Mutating an antibody Fv against a YjgF-family protein

The target was a putative translation initiation inhibitor of the YjgF family, from Pseudomonadota: MYLAGQIAEDTDQDITGQTREVLGHIDCLLKEANSNKAHLLSVQIYISDMIHFPGMNAVWDSWVAEDNTPPRATVEAKLANPACLVEIVVIAAQRS

The starting Fv, whose residues alone are labelled HC (heavy chain) or LC (light chain) and are numbered sequentially along each chain, was: VH: QVQLVESGGGLIQPGGSLRLSCAASGFTDGSGSMSWVRQAPGKGLEWVSVIFTSGTITYADSVKGRFTISRDNSKNTLYLQMNSLRAEDTAVYYCARLEPYSLALAYWGQGTLVTVSS VL: QSALTQPPSASGSPGQSVTISCTGTSSDIGGYNDVSWYQQHPGKAPKLMIYEVSKRPSGVPDRFSGSKSGNTASLTVSGLQAEDEADYYCSSLDYSSYTWVFGGGTKLTVL

In silico complex, binder last:
């Protein structure tokens, strides 16, 4: 299952707040698709500036499933909305 | 009812070892990141170690190389192996848990006393 | 290891407001909006009062509020009550070392 790239709606937040919102969106979408974060297959993270990496990564480390740490790539990129600090794209298996 | 219960504290001589346990119960959203925080008698809180759900582990400089944090998911139990104990390790040791996505210590146990004295 | 700087004591009369400061660095308090405050009564475990600078967990009264400017976070307790007499600790992740730091604690006395 392929999710569209997720961004925060509240872009007045800093990187830790935006990352929390984005991961919350992902949790909801995975649940709707009969999946969860333990079934992630691939994660691509885009951050607007590498200065955001420590804050994004701390929230990620507190969120990711304990027994299933998916392959992840994080790169700096100019996002379509300059107020967005992070965008996350995931691929997940459905639960059977 | 969420609950964290520490055990394994006691009196030990300098250079000795102890293993602390923290049993977690009542948490419905799976495992969370877990931490140890200590408090010497009459003193403030000192962070000791964390294990994130990602498996990332960090330690306070004062305990690196002597303490090892670990967890057993099948028992919902967090551990702290303490080796080469020193008098300055005397403290109440609290187990704490973060909510998912959180960097705050949302839940705390009652603590277990470790006394390092000859 | 580093510690955040808090005043050792603070006091106020019932009904007044007291503000407790917490000063760190650009790698902890000044890094991101992720500062926590804990209350500890004698002989008890700490209790989370404020997270993410200004948010309150369920059950924490709105007379507890938090803010941050630069490298200094503040906890304000308004409408002081006798049960607010406790030790208060600030905390943050230090993003350069990936470790938590606590302040030294502030003993709040209600006169």
């Amino acid at each position: 299952m392929y999710l569209a790239g997720q961004i925060a709606e509240d872009t007045d937040q800093d990187i830790t707040g935006q990352t929390r919102e984005v991961l919350g969106h992902i949790d909801c979408l995975l649940k709707e698709a009969n999946s969860n974060k333990a079934h992630l297959l691939s994660v691509q993270i885009y951050i607007s500036d590498m200065i955001h990496f420590p804050g994004m990564n701390a929230v990620w480390d507190s969120w990711v499933a304990e027994d299933n740490t998916p392959p992840r790539a994080t790169v700096e990129a100019k996002l379509a909305n300059p107020a967005c600090l992070v965008e996350i794209v995931v691929i997940a298996a459905q639960r059977s | 009812q969420v609950q964290l219960v520490e055990s394994g504290g006691g009196l030990i001589q300098p250079g000795g070892s102890l293993r602390l346990s923290c049993a977690a119960s009542g948490f419905t959203d799976g495992s969370g990141s877990m931490s140890w925080v200590r408090q010497a008698p009459g003193k403030g809180l000192e962070w000791v170690s964390v294990i994130f759900t990602s498996g990332t582990i960090t330690y306070a400089d004062s305990v690196k190389g002597r303490f090892t944090i670990s967890r057993d998911n099948s028992k919902n139990t967090l551990y702290l192996q303490m080796n080469s104990l020193r008098a300055e390790d005397t403290a109440v040791y609290y187990c704490a848990r973060l909510e998912p996505y959180s960097l705050a210590l949302a839940y705390w146990g009652q603590g277990t006393l470790v006394t390092v004295s000859s | 290891q580093s510690a955040l700087t808090q005043p050792p004591s603070a006091s106020g009369s019932p009904g007044q407001s007291v503000t407790i400061s917490c000063t760190g660095t650009s790698s902890d308090i000044g890094g991101y909006n992720d500062v926590s405050w804990y209350q500890q009564h004698p002989g008890k475990a700490p209790k989370l009062m404020i997270y993410e600078v200004s948010k309150r967990p369920s059950g924490v009264p709105d007379r507890f509020s938090g803010s941050k400017s630069g490298n200094t976070a503040s906890l304000t307790v308004s409408g002081l009550q006798a049960e607010d007499e406790a030790d208060y600790y600030c905390s943050s992740l230090d993003y350069s070392s990936y470790t938590w730091v606590f302040g030294g604690g502030t003993k709040l006395t209600v006169l």

All structures and effects on binding came from computational prediction, not measurement.

The first mutant combined HC Y101R and LC Y98F. HC Y101 lay against target R20, L23, G24 and W63 and hydrogen-bonded to D27, while LC Y98 bonded to N57 and D61. Predicted binding was far weaker than at the start. No reliable complex emerged, so the loss of tyrosine hydrogen bonds was only a possible cause.

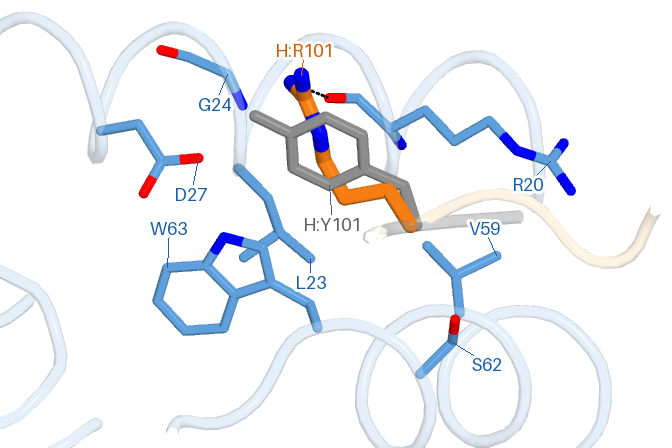
HC Y101R near R20, D27 and W63, with the old side chain gray, the new one orange and target residues blue. The close-ups each come from a single predicted structure, whose polar contacts are dashed; the text counts only contacts that most of the models share.

Next came HC S33T, LC Y32R and LC E52D. The serine grazed D61 and S62, the tyrosine covered I15, T16 and G55, and the glutamate formed a salt bridge with R20. This mutant was predicted to bind much worse. The bridge survived and the threonine bonded to S62, but the arginine merely brushed D14, suggesting that lost aromatic packing mattered.

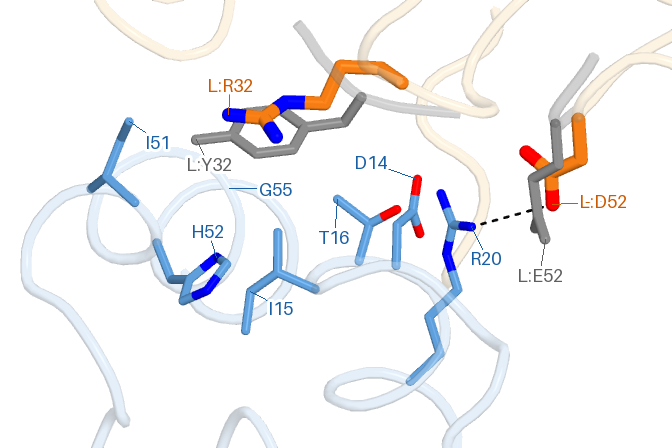
LC Y32R and LC E52D with target I15, T16, R20 and G55.

HC S54N, LC E52D and LC Y95G altered, respectively, a hydrogen-bond partner of D61, the bridge to R20 and a ring resting on P54 and G55. Predicted binding fell sharply. The model could not place the antibody with confidence, though glycine would presumably have left P54 uncovered.

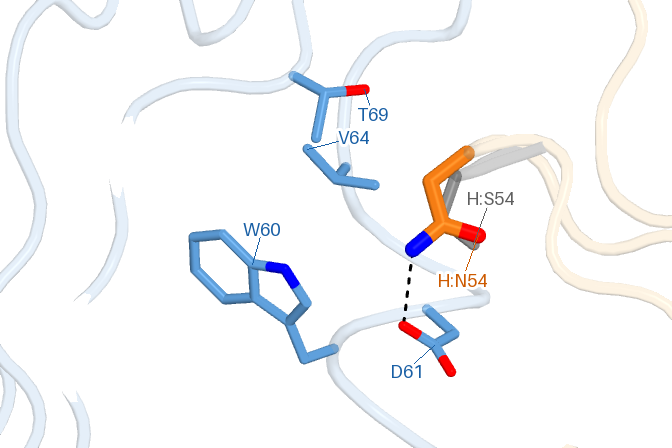
HC S54N beside target D61 and V64.

HC S54N returned with HC F52I and HC L103M. The serine bonded to D61, the phenylalanine touched D61 and S62, and the leucine met A58. The mutant was predicted to bind far worse than the start. The isoleucine lost S62, and neighbouring HC T53 traded backbone partners, so the loop may have shifted unfavourably.

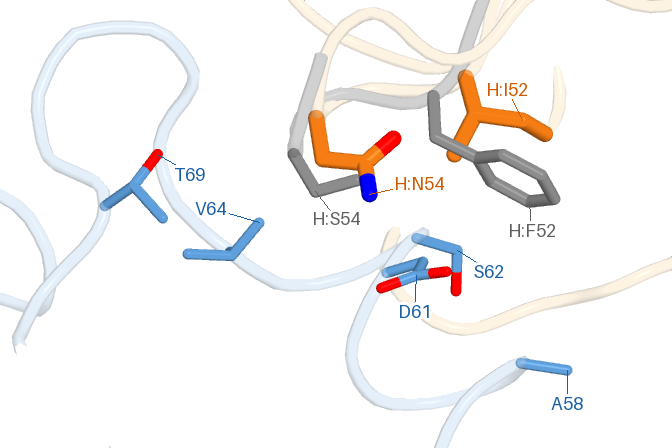
HC S54N and HC F52I around target D61 and S62.

LC N33D, LC D34I and LC Y95M followed. The asparagine contacted D14, the aspartate bonded to T16 and paired with R20, and the tyrosine covered P54 and G55. Predicted binding was stronger, and all three entered the running best. The isoleucine rested on T16, and the methionine additionally reached A58. Nonpolar packing perhaps outweighed the lost salt bridge and the new negative charge beside D14.

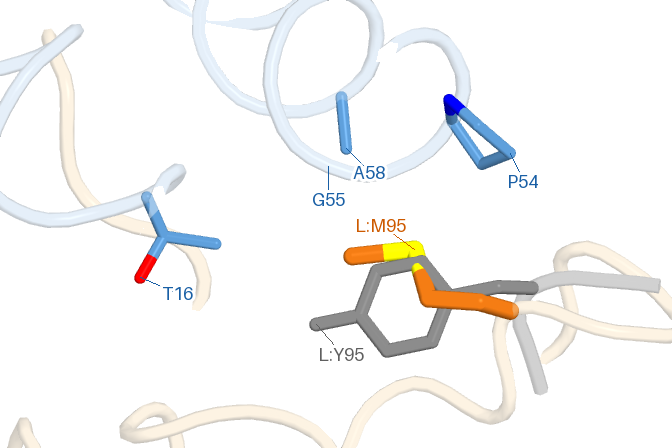
LC Y95M over target P54, G55 and A58.

On that background came HC L98S, HC P100S and LC D33L. The leucine had no lasting target contact, the proline grazed S62, and the aspartate touched D14. Binding was predicted to be much weaker. No dependable structure was available to explain it, although the serines might have loosened the third HC loop.

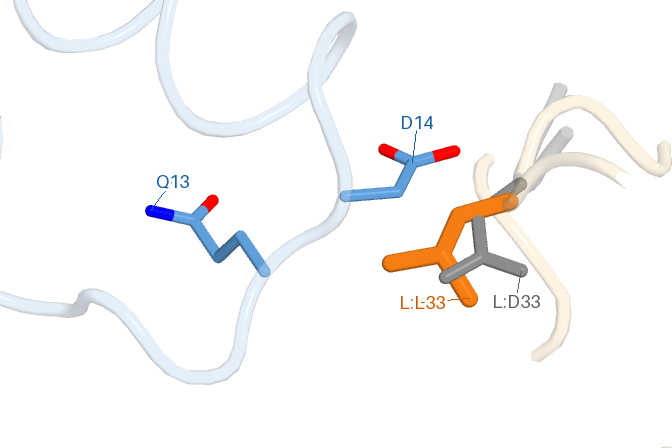
LC D33L next to target Q13 and D14.

HC P100I and LC M95F replaced the proline near S62 and the methionine spanning P54, G55 and A58. This pair was predicted to bind far worse than the running best. The isoleucine gained a backbone bond to S62, but the phenylalanine kept only P54. A rigid ring may have fitted that patch less well than flexible methionine.

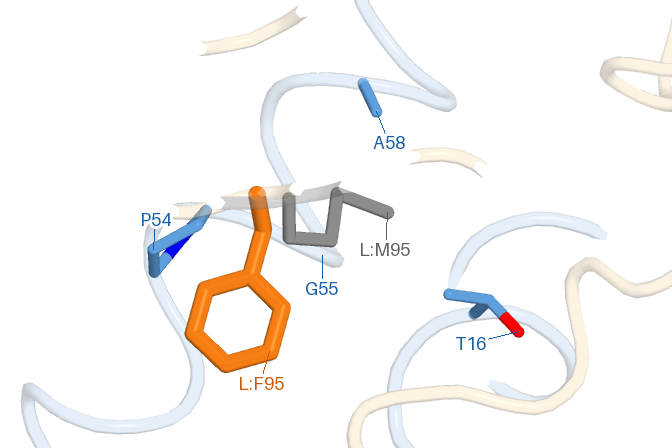
LC M95F with target P54, G55 and A58.

HC Y101R was then paired with HC S102T. The tyrosine sat against R20, L23 and W63 and bonded to D27, while the serine skimmed S62. Predicted binding dropped steeply. The threonine made a backbone bond to S62, and the arginine occupied the tyrosine's site without bonding to D27. Its positive charge was plausibly unwelcome beside R20.

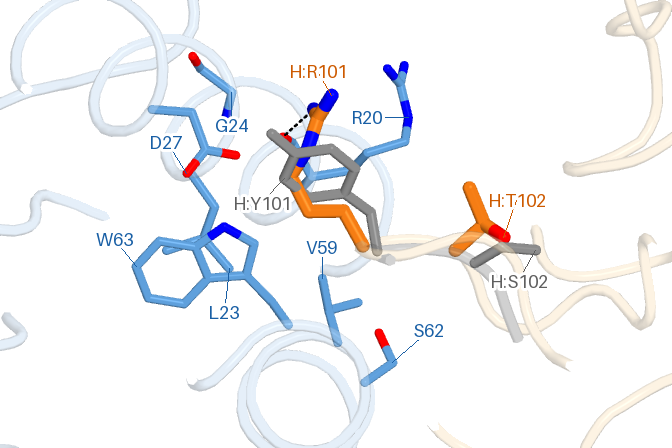
HC Y101R and HC S102T among target R20, D27, S62 and W63.

HC Y101L changed the same tyrosine, alongside LC S96K at a position without stable target contact. The mutant was predicted to bind better and became the running best. The leucine retained R20, L23 and W63 but gave up D27, and the lysine found no steady partner. Hydrophobic filling thus seemed more important than the D27 bond, though neither mutation was tested alone.

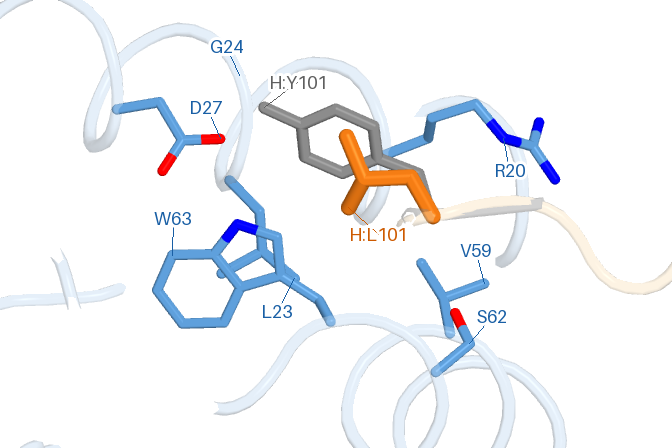
HC Y101L among target R20, L23 and W63.

HC L101T and LC I34L changed that leucine and the isoleucine lying on T16. Predicted binding was far weaker. LC L34 still touched T16, but the threonine exchanged L23 for V59, and LC M95 lost A58. Threonine was possibly too small and polar for its site.

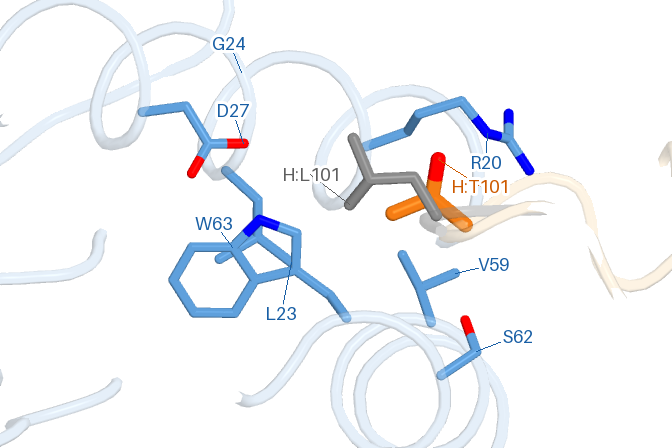
HC L101T near target L23, V59 and W63.

HC S31G and HC F52Y involved a serine with a backbone bond to E66 and the ring against D61 and S62. The result was predicted to bind much worse. The glycine kept its bond, but the tyrosine lost S62, and LC M95 left G55 and A58. The added hydroxyl may have nudged the antibody out of position.

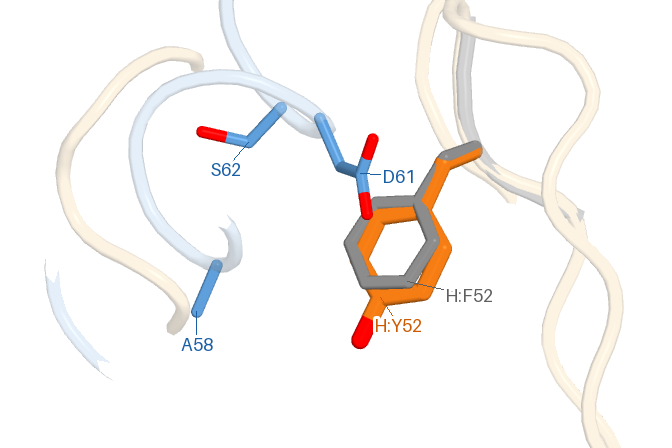
HC F52Y beside target A58, D61 and S62.

HC S31F and HC G32W replaced that serine and a glycine that only brushed E66. Predicted binding was weaker. Neither new residue held a steady target contact, so the two bulky rings probably kept the loop's backbone away from E66.

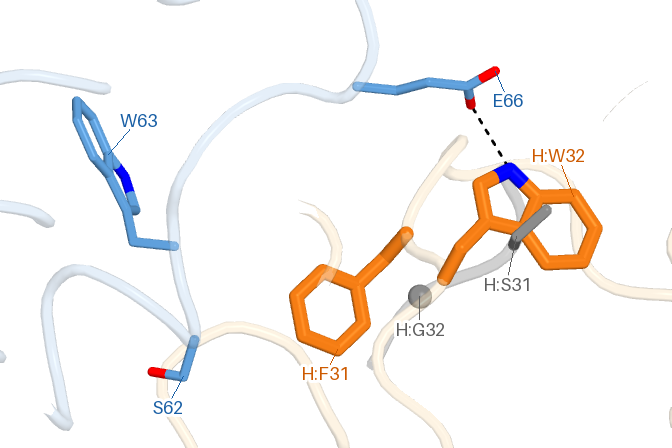
HC S31F and HC G32W near target E66, with the old binder laid onto the new pose.

With LC D33M and LC Y98S, the residues replaced were the aspartate beside D14 and the tyrosine touching A58 and bonding to D61. This mutant was predicted to bind far worse. The methionine kept D14 without the repulsion, but the serine scarcely reached P54. Losing the tyrosine's contacts likely outweighed any electrostatic relief.

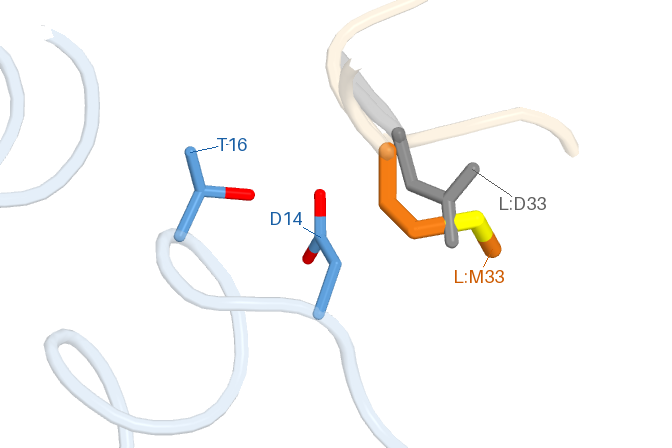
LC D33M with target D14 and T16.

HC F52K and LC Y98V exchanged two aromatic residues that both contacted D61. Much weaker binding was predicted. The complex was too uncertain to interpret, but offering D61 a positive charge apparently could not replace the two rings.

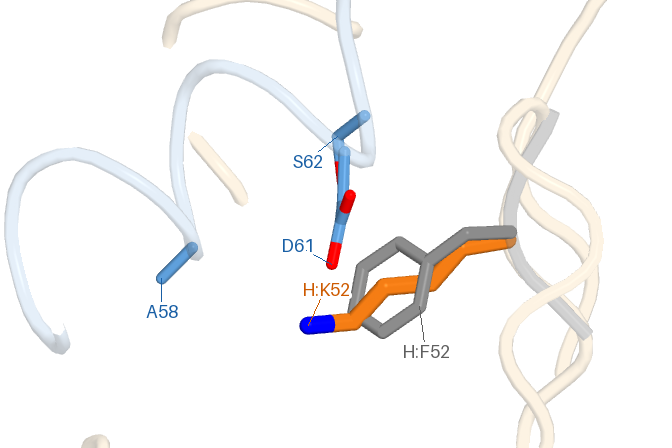
HC F52K near target D61 and S62.

HC S31D and LC E52G altered the backbone partner of E66 and the salt-bridge partner of R20. Predicted binding weakened greatly. The aspartate sat close to acidic E66 and D67, and the glycine made no lasting contact. Both repulsion and the missing bridge could have contributed.

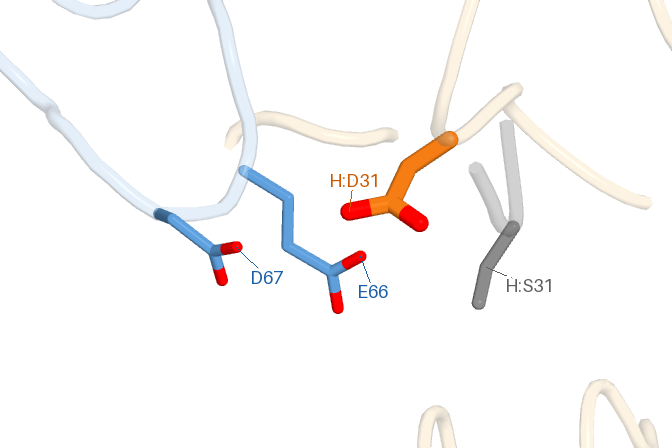
HC S31D beside target E66 and D67.

HC S31L revisited the serine at E66, together with LC W100Y, where the tryptophan had no steady target contact. This mutant was predicted to bind better, and both mutations were kept. The leucine preserved the backbone bond, and the new tyrosine stayed off the target, so direct contacts did not explain the gain. LC Y98 acquired bonds to the backbone of N57 and A58, hinting at an indirect adjustment.

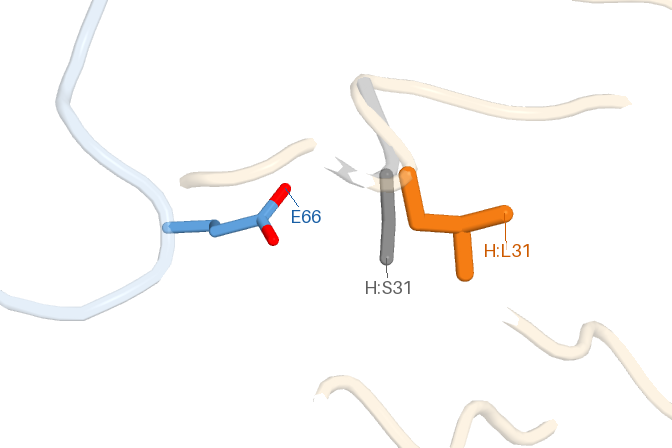
HC S31L next to target E66.

HC T56M and HC L103G replaced a threonine bonded to D61 and the leucine on A58. Predicted binding was far weaker than for the running best. The antibody adopted a different pose, with both new residues only grazing I51 and the methionine also H52. The original contacts may have helped fix its orientation.

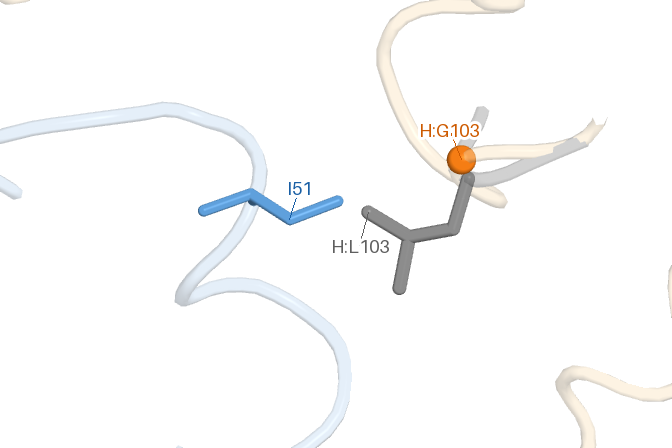
HC L103G near target I51, with the old binder laid onto the new pose.

The best design overall carried HC S31L and HC Y101L, with LC N33D, LC D34I, LC Y95M, LC S96K and LC W100Y. It had a confidently modelled interface and was predicted to bind far better than the start.

Its sequence was: VH: QVQLVESGGGLIQPGGSLRLSCAASGFTDGLGSMSWVRQAPGKGLEWVSVIFTSGTITYADSVKGRFTISRDNSKNTLYLQMNSLRAEDTAVYYCARLEPLSLALAYWGQGTLVTVSS VL: QSALTQPPSASGSPGQSVTISCTGTSSDIGGYDIVSWYQQHPGKAPKLMIYEVSKRPSGVPDRFSGSKSGNTASLTVSGLQAEDEADYYCSSLDMKSYTYVFGGGTKLTVL

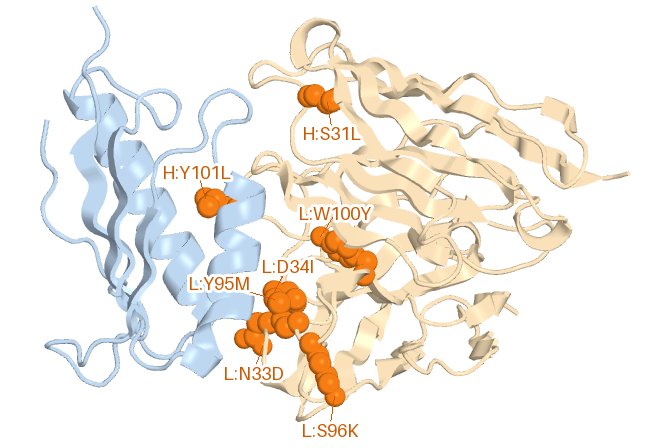
The final complex, with the target pale blue, the binder pale orange and side chains that differ from the start as orange spheres.

Because mutations always came in groups, the preferences at single positions remained inferences. The predictions favoured a sizeable uncharged side chain, such as HC L101, against target R20, L23 and W63, and flexible LC M95 across P54, G55 and A58. Nonpolar LC I34 on T16 and HC L103 on A58 added to that packing, as did the rings of HC F52, LC Y32 and LC Y98. Around it, they favoured keeping the polar anchors: LC E52 paired with R20, HC R71 paired with E66, and the small hydroxyl-bearing HC T53, HC S54 and HC T56 bonded to D61.

The predictions disfavoured combinations that replaced those rings, put arginine or threonine at HC 101, cut packing or salt-bridging side chains back to glycine, or brought an acid or a pair of bulky aromatics up to E66.